The target was the regulator of nucleoside diphosphate kinase from Rubripirellula obstinata, or possibly one domain of that protein. The site was a patch where short helices, strands and loops meet, and the binder was a nanobody.

Target sequence: MLPDIITMNSTIELIDLDRDESETLTLVYPDEASSAEGKLSILSPLGSELLGRRVGESVTLHLLQRETRKRVQKVAFQPERVGAFNL

Starting nanobody: QVQLVESGGRLVQTGGSLRLSCAASGDTFSLYAMGWFRQAPGKEREFVAAILWSNGRTYYADSVAGRFTISRDNAKNTVALQMNSLKPEDTAIYYCAAANILGSISLEWYWGQGTQVTVSS

A model of the two together, with the target as the first chain:
């Protein structure tokens, strides 16, 4: 059975619960972050809330006097579980 | 505006240990995270370790996990990086970094001057 927990380098499908829109992001270390490539830094407010979450869980961010709600819809295979995947 | 002052870089032998320290001053009221990046000659700067200020959660690059430990030294906006089992590949200029939130996916980073760590064989 595939793990459903978000770890480093997981590719994650999130659904915005207020807009019913989905997005796909990959959770990366800060030096690899790129919004154009959908690479989300683990240190960002959103990224830090996602690490360790499971499919079906929701995260809520209270940032800049706004509430953002997202649900983890899908997590793909994570290369980091096999180690040095792109040496 | 945040100012960062690193200390502790020096020459050590392979297998040795070293502790770096960094103090943040200035406008630290909204400090979100502090951490360390490093840059070896001819390479791009890479992430090493960070700690989130609100909850103390730590993050490490794969290359240093289990060997390096980031910690907050006290309530003075100071972080330390304990580096154990040093390898020649750890040779680099180590930069202290601090971050403020710009948005849900973005941070504003501030950088120190860097401190040289050299690991000899």
């Amino acid at each position: 059975m595939l793990p459903d927990i978000i770890t480093m380098n997981s590719t994650i499908e999130l659904i915005d619960l207020d807009r019913d829109e989905s997005e796909t992001l990959t959770l990366v270390y800060p030096d690899e972050a790129s919004s154009a490539e959908g690479k989300l830094s683990i240190l960002s407010p959103l990224g830090s809330e996602l690490l360790g979450r499971r499919v079906g869980e929701s995260v809520t961010l209270h940032l800049l006097q706004r509430e953002t709600r997202k649900r983890v819809q899908k997590v793909a295979f994570q290369p980091e579980r096999v180690g040095a995947f792109n040496l | 505006q945040v100012q960062l002052v690193e200390s502790g870089g020096r020459l050590v032998q392979t297998g040795g240990s070293l502790r770096l320290s960094c103090a943040a001053s200035g406008d630290t009221f909204s400090l979100y995270a502090m951490g360390w990046f490093r840059q070896a000659p001819g390479k791009e700067r890479e992430f090493v370790a960070a700690i989130l200020w609100s909850n103390g959660r730590t993050y490490y690059a794969d290359s240093v996990a289990g060997r390096f430990t980031i910690s907050r030294d006290n309530a003075k906006n100071t972080v330390a990086l304990q580096m154990n089992s040093l390898k020649p590949e750890d040779t680099a200029i180590y930069y202290c970094a601090a971050a403020n939130i710009l948005g849900s996916i973005s941070l504003e980073w501030y950088w120190g001057q860097g401190t040289q760590v050299t690991v000899s064989s």

All complexes were modeled and all binding outcomes predicted, with nothing measured. Residues are numbered sequentially along each chain, without an antibody numbering scheme.

The starting nanobody gathered Tyr32 of CDR1, Ala50 and Tyr59 of CDR2, and Leu107 and Trp109 of CDR3 around the target's Leu43. Its framework covered target residues Tyr29 to Asp31, while CDR3 also lay against the target's Pro45 and Leu46. Each mutant was built on the current lead and compared with it.

The first mutant, L107T, was predicted to bind worse. Leu107 in CDR3 had rested against the target's Leu43 and Ser44, and with threonine there the complex could not be modeled reliably. Threonine is shorter and more polar, so it probably covered this partly hydrophobic surface less well. The starting design remained the current lead.

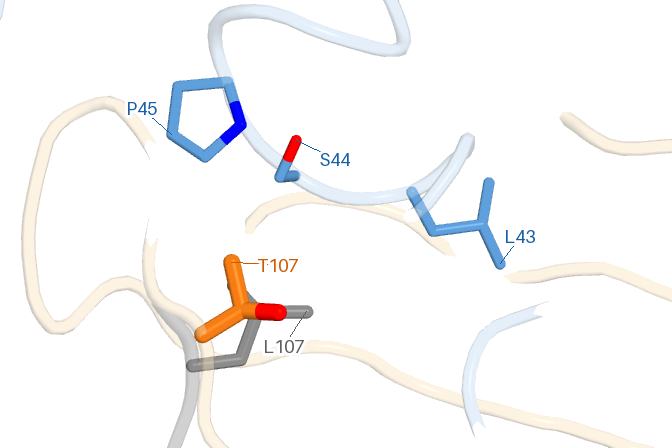
L107T near target Leu43, Ser44 and Pro45, with the old side chain gray, the new one orange and target residues blue. These views use one predicted model apiece and draw its polar contacts as dashes; the text counts only contacts that most of the models share.

Y32P was strongly disfavored by the calculation. The CDR1 tyrosine had hydrogen-bonded to the backbone of target Leu43 and lain against Leu43 and Pro45. Proline has no hydrogen-bond donor and restricts its own backbone, either of which could have mattered. The mutant gave no dependable binding pose and was dropped.

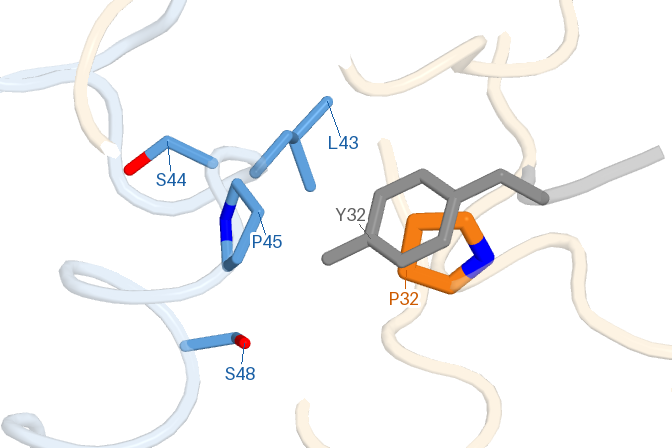
Y32P beside target Leu43, Ser44, Pro45 and Ser48.

With L52M+G103I+S106W, predicted affinity decreased sharply. The original residues had only grazed the target: Leu52 of CDR2 at Leu43 and Ser48, and in CDR3, Gly103 at Pro45 and Leu63 and Ser106 at Ser44. Added bulk in CDR3 may have crowded the interface or reshaped the loop, but no trustworthy pose emerged, and the loss could not be assigned to any one change.

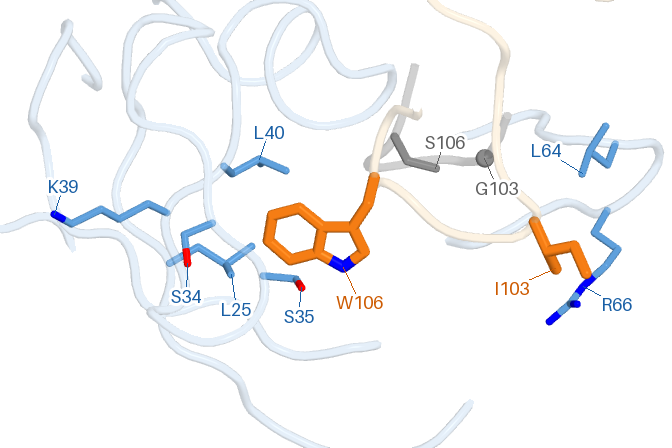
The G103I and S106W changes, with target residues including Leu25, Ser35, Leu40 and Leu64.

L52S was predicted to bind worse than the starting design, which stayed the current lead. The mutant's placement on the target was uncertain. Leu52 had made only glancing contact with the target's Leu43 and Ser48, too little to explain the loss.

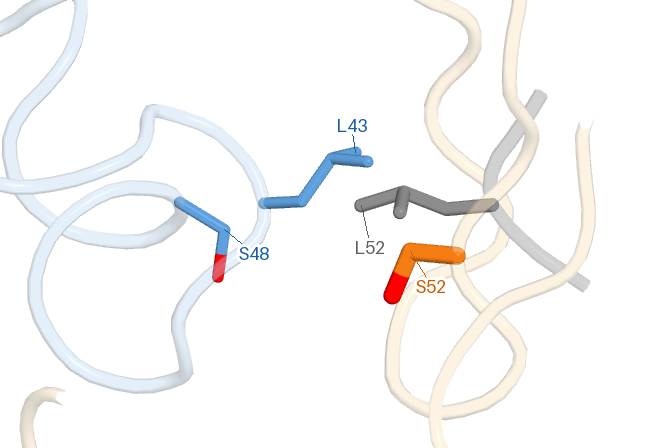
L52S near target Leu43 and Ser48.

The calculation favored I105Y. Ile105 in CDR3 had sat against the target's Leu40 and Leu46. Tyrosine kept those contacts, extended them to Leu25 and Glu23, and hydrogen-bonded to Glu23 and Lys70. A hydrophobic patch with charged residues at its edge plausibly suits tyrosine, whose ring can cover the leucines while its hydroxyl both donates and accepts hydrogen bonds. This mutant became the current lead.

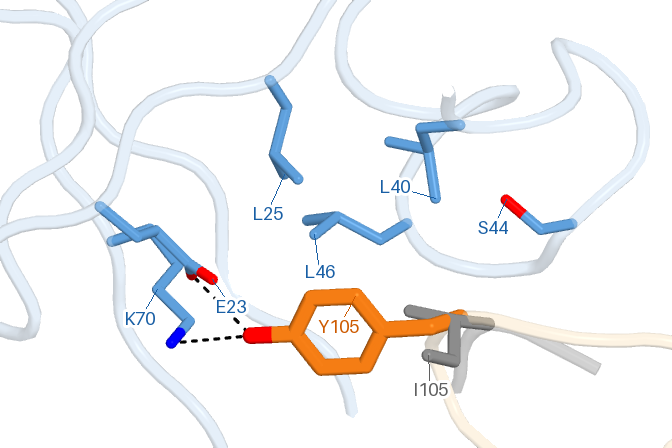
I105Y among target Glu23, Leu25, Leu40, Leu46 and Lys70.

Y105G was predicted to bind far worse. Glycine lost the tyrosine's packing and hydrogen bonds and merely brushed the target's Pro45 and Leu63. Nearby, binder Ile101 came away from those same residues, and binder Ser104 lost its backbone hydrogen bond to target Leu46, although framework Asp62 gained packing against target Tyr29. The spread of the losses suggested that the side chain at 105 also held the surrounding loop in place. Tyrosine was kept.

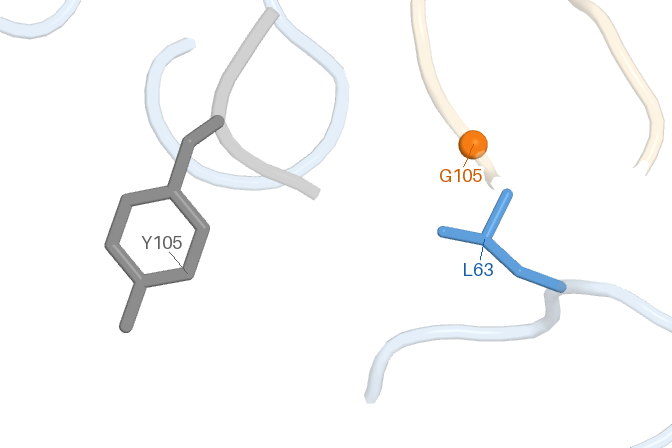
Y105G near target Leu63, with the old binder laid onto the new pose.

Predicted affinity increased with S104V. Ser104 in CDR3 had contributed a backbone-to-backbone hydrogen bond with target Leu46. Valine preserved it and added side-chain contact with the target's Leu46 and Thr68, while binder Ile101 lost touch with target Leu63. A backbone bond can survive a swap of side chain, and the likely gain here came from placing a small hydrophobic group against nearby nonpolar surface. The current lead now carried I105Y+S104V.

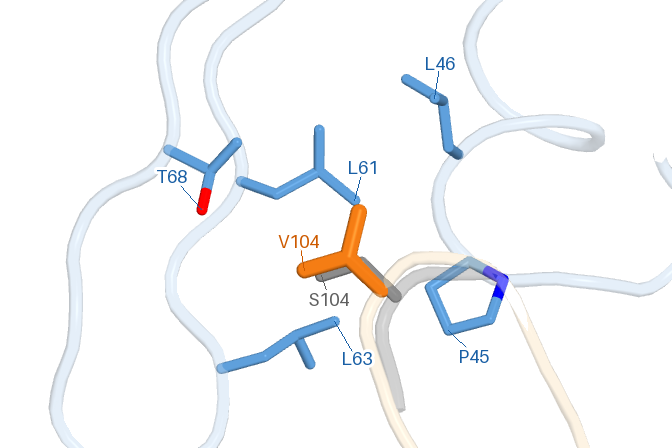
S104V with target Pro45, Leu46, Leu61, Leu63 and Thr68.

E108K left predicted affinity about the same. Neither glutamate nor lysine at this CDR3 position made lasting contact with the target, which probably explained why even a reversal of charge went unnoticed. The change was not kept.

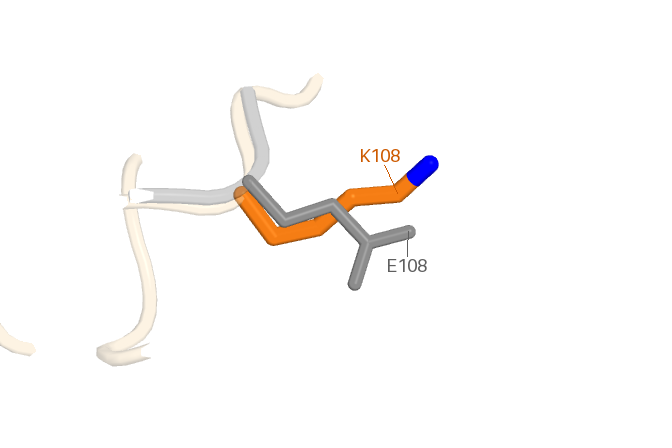
E108K, with no target residue close enough to be drawn.

N100S was neither favored nor disfavored by the calculation. This CDR3 residue stayed clear of the target as either asparagine or serine, so exchanging one small polar side chain for another had little to act on. The current lead was unchanged.

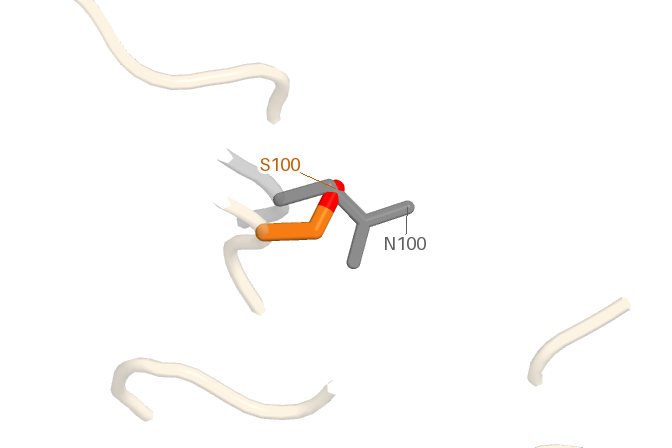
N100S, with no target residue within drawing range.

The S106N mutant was predicted to bind about as well as the current lead. Ser106 had skimmed the target's Ser44 and Pro45, and asparagine skimmed only Ser44. Its amide found no hydrogen-bond partner on the target, and the mutant was set aside.

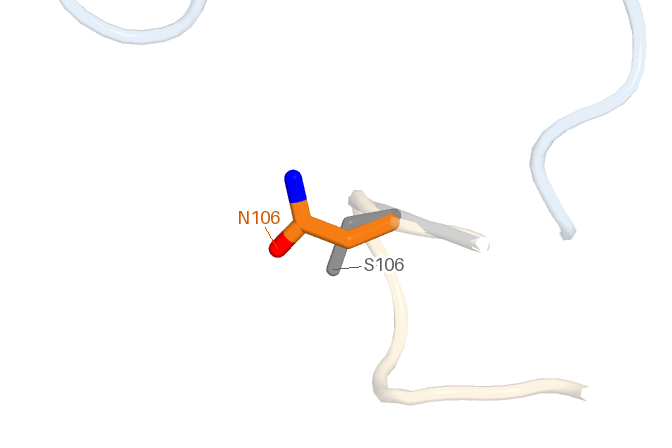
S106N, shown without target residues because none was near enough.

For Y105L, predicted affinity decreased. Leucine still nestled against the target's Leu40 and Leu46, much as the original isoleucine had, but it lost the contacts with Leu25 and Glu23 and the hydrogen bonds to Glu23 and Lys70. Binder Ile101 regained target Leu63, which did not make up the difference. Hydrophobic contact alone seemed to capture only part of what this spot offered, and Tyr105 stayed.

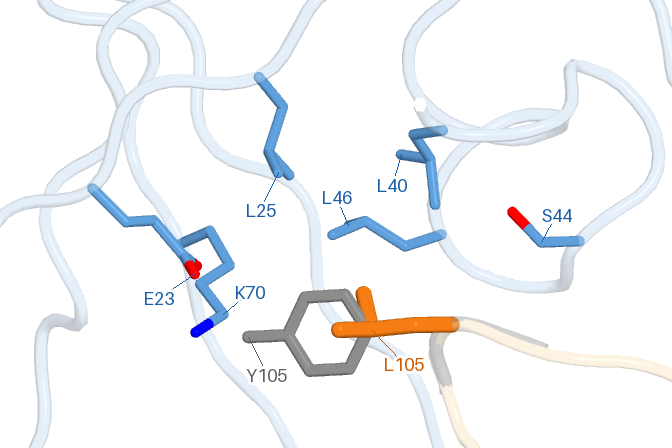
Y105L among target Glu23, Leu25, Leu40, Leu46 and Lys70.

The mutant N100S+G103D+S106N was predicted to bind better and became the current lead. Asn106 now hydrogen-bonded to the target's Ser35, and binder Val104 traded its side-chain contact with target Leu46 for one with Leu61. Ser100 remained away from the target, and Asp103, like the glycine before it, only grazed the target's Pro45 and Leu64.

N100S and S106N had each been neutral alone, but G103D was never tested alone, so the gain could have come from that change or from the combination. One possibility is that replacing a flexible glycine adjusted CDR3 enough to bring the asparagine to a partner.

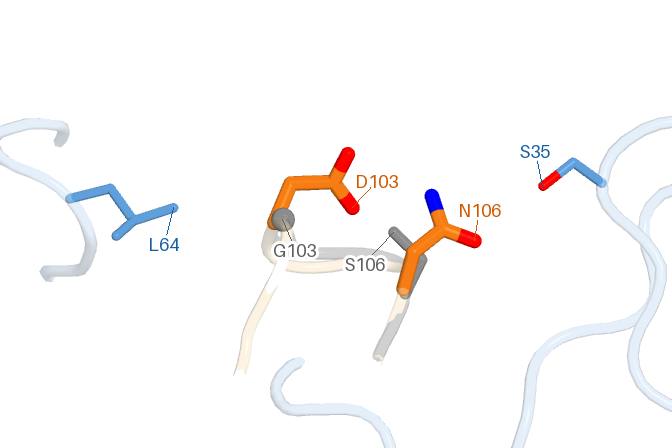
The G103D and S106N changes, with target Ser35 and Leu64.

L31I+L52D+I101V made no appreciable difference to predicted affinity and was not adopted. Position 31 in CDR1 was off the interface before and after. Asp52 gave up the leucine's faint contact with target Leu43 and Ser48, while Val101 kept target Pro45 and added Leu63. That aspartate was tolerated here, when serine had been disfavored in the starting design, argued against a simple need for a hydrophobic residue at 52. The stronger predicted CDR3 interface or the accompanying changes may have masked a cost.

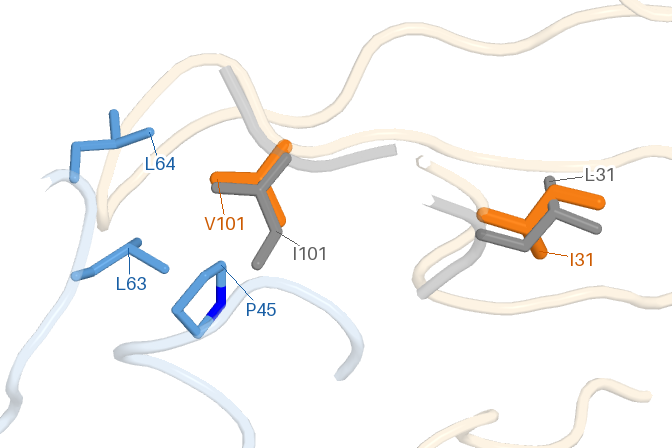
The L31I and I101V changes, with target Pro45, Leu63 and Leu64.

With Y32H, the calculation showed no clear preference. In the current lead, Tyr32 hydrogen-bonded to the backbone of target Leu43 and leaned on Pro45. Histidine kept the bond and lost the packing. Read alongside the proline result, this suggested that a ring able to make the hydrogen bond mattered more than contact with Pro45. Tyrosine was retained.

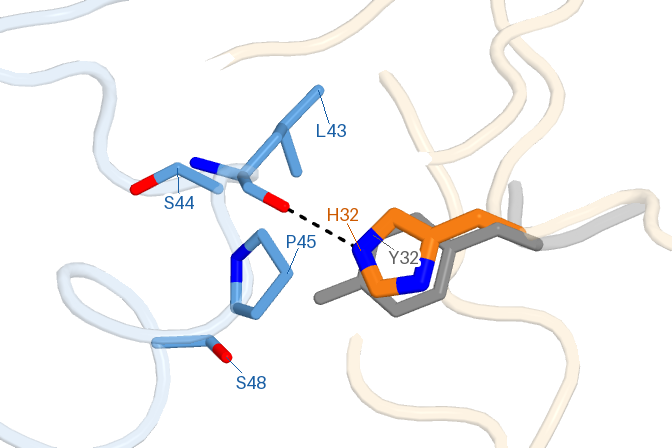
Y32H beside target Leu43, Ser44, Pro45 and Ser48.

Predicted affinity held steady for L31I on its own. Neither leucine nor its isomer engaged the target from this CDR1 position, so the altered branching had no apparent consequence, and Leu31 stayed.

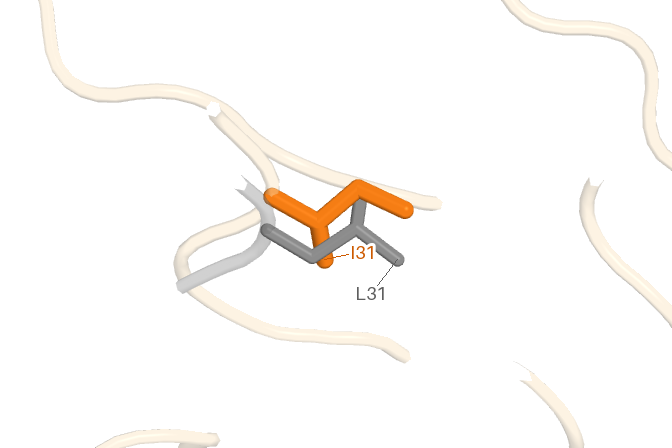
L31I, with no target residue near enough to appear.

I101V alone was also predicted to bind much like the current lead, and was not carried forward. Both side chains lay against the target's Pro45, and valine contacted Leu63 as well. Either branched hydrophobic residue appeared adequate, and the extra contact brought no predicted benefit.

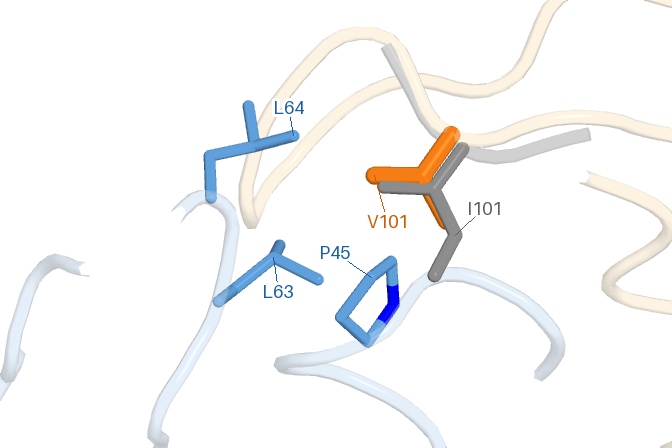
I101V near target Pro45, Leu63 and Leu64.

Y105D was disfavored by the calculation. Aspartate made only marginal contact with the target's Leu40, Ser44 and Leu46, and the hydrogen bonds to Glu23 and Lys70 disappeared. Binder Val104 also lost target Leu61, and Asn106 lost its bond to target Ser35. A new salt bridge from binder Asp103 to target Arg66 did not compensate. Aspartate was probably too short to reach the lysine and too polar to lie among the leucines.

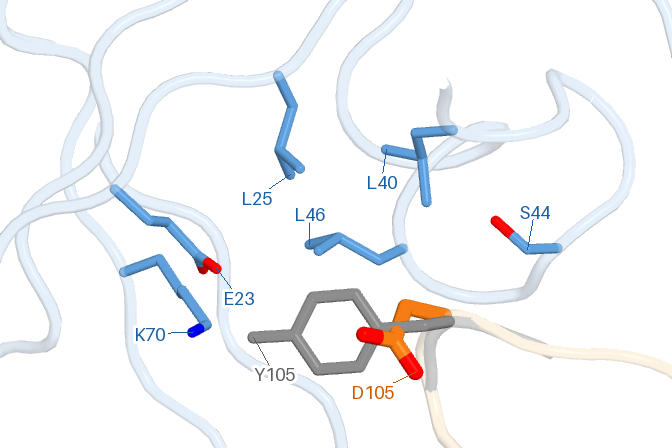
Y105D among target Glu23, Leu25, Leu40, Leu46 and Lys70.

The best design overall was therefore N100S+G103D+S104V+I105Y+S106N, with every change in CDR3. It was predicted to bind far better than the starting nanobody, and its interface was modeled with confidence.

Final nanobody: QVQLVESGGRLVQTGGSLRLSCAASGDTFSLYAMGWFRQAPGKEREFVAAILWSNGRTYYADSVAGRFTISRDNAKNTVALQMNSLKPEDTAIYYCAAASILDVYNLEWYWGQGTQVTVSS

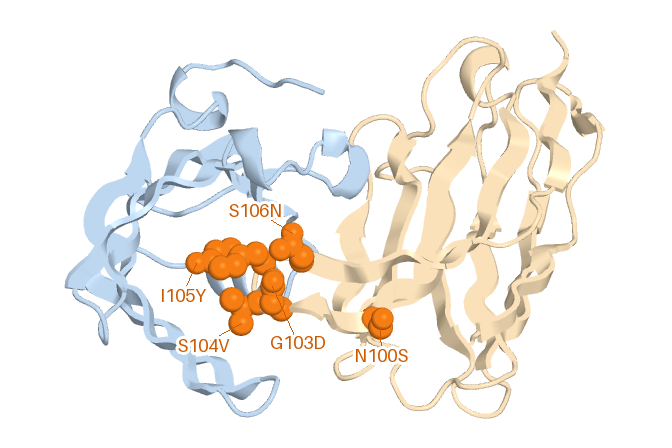
The final complex, with the target pale blue, the binder pale orange and side chains that differ from the start as orange spheres.

For this target, the predictions favor a binder that surrounds Leu43 and extends CDR3 across the neighboring leucines. Binder position 105 showed the clearest preference: tyrosine, covering the target's Leu25, Leu40 and Leu46 while hydrogen-bonding to Glu23 and Lys70. Position 104 favored valine, whose backbone bonded to target Leu46 and whose side chain finally lay against Leu61, Leu63 and Thr68. Position 107 preferred leucine to threonine, 101 accepted isoleucine or valine, and 32 accepted tyrosine or histidine as a partner for the target's Leu43 backbone. Ser100, Asp103 and Asn106 were favored as a set.

The rest of the modeled interface was never varied. Binder Phe37, Phe47, Tyr60 and Asp62 held the target's Tyr29 to Asp31 stretch, Ala50, Tyr59 and Trp109 enclosed Leu43, and Arg57 bonded to the backbone of Ser48. The predictions argue against glycine, aspartate or an aliphatic residue at binder position 105, proline at 32 and, with less certainty about the cause, serine at 52 and the L52M+G103I+S106W combination. Single changes at positions 31, 100 and 108, which made no steady contact with the target, offered no predicted gain.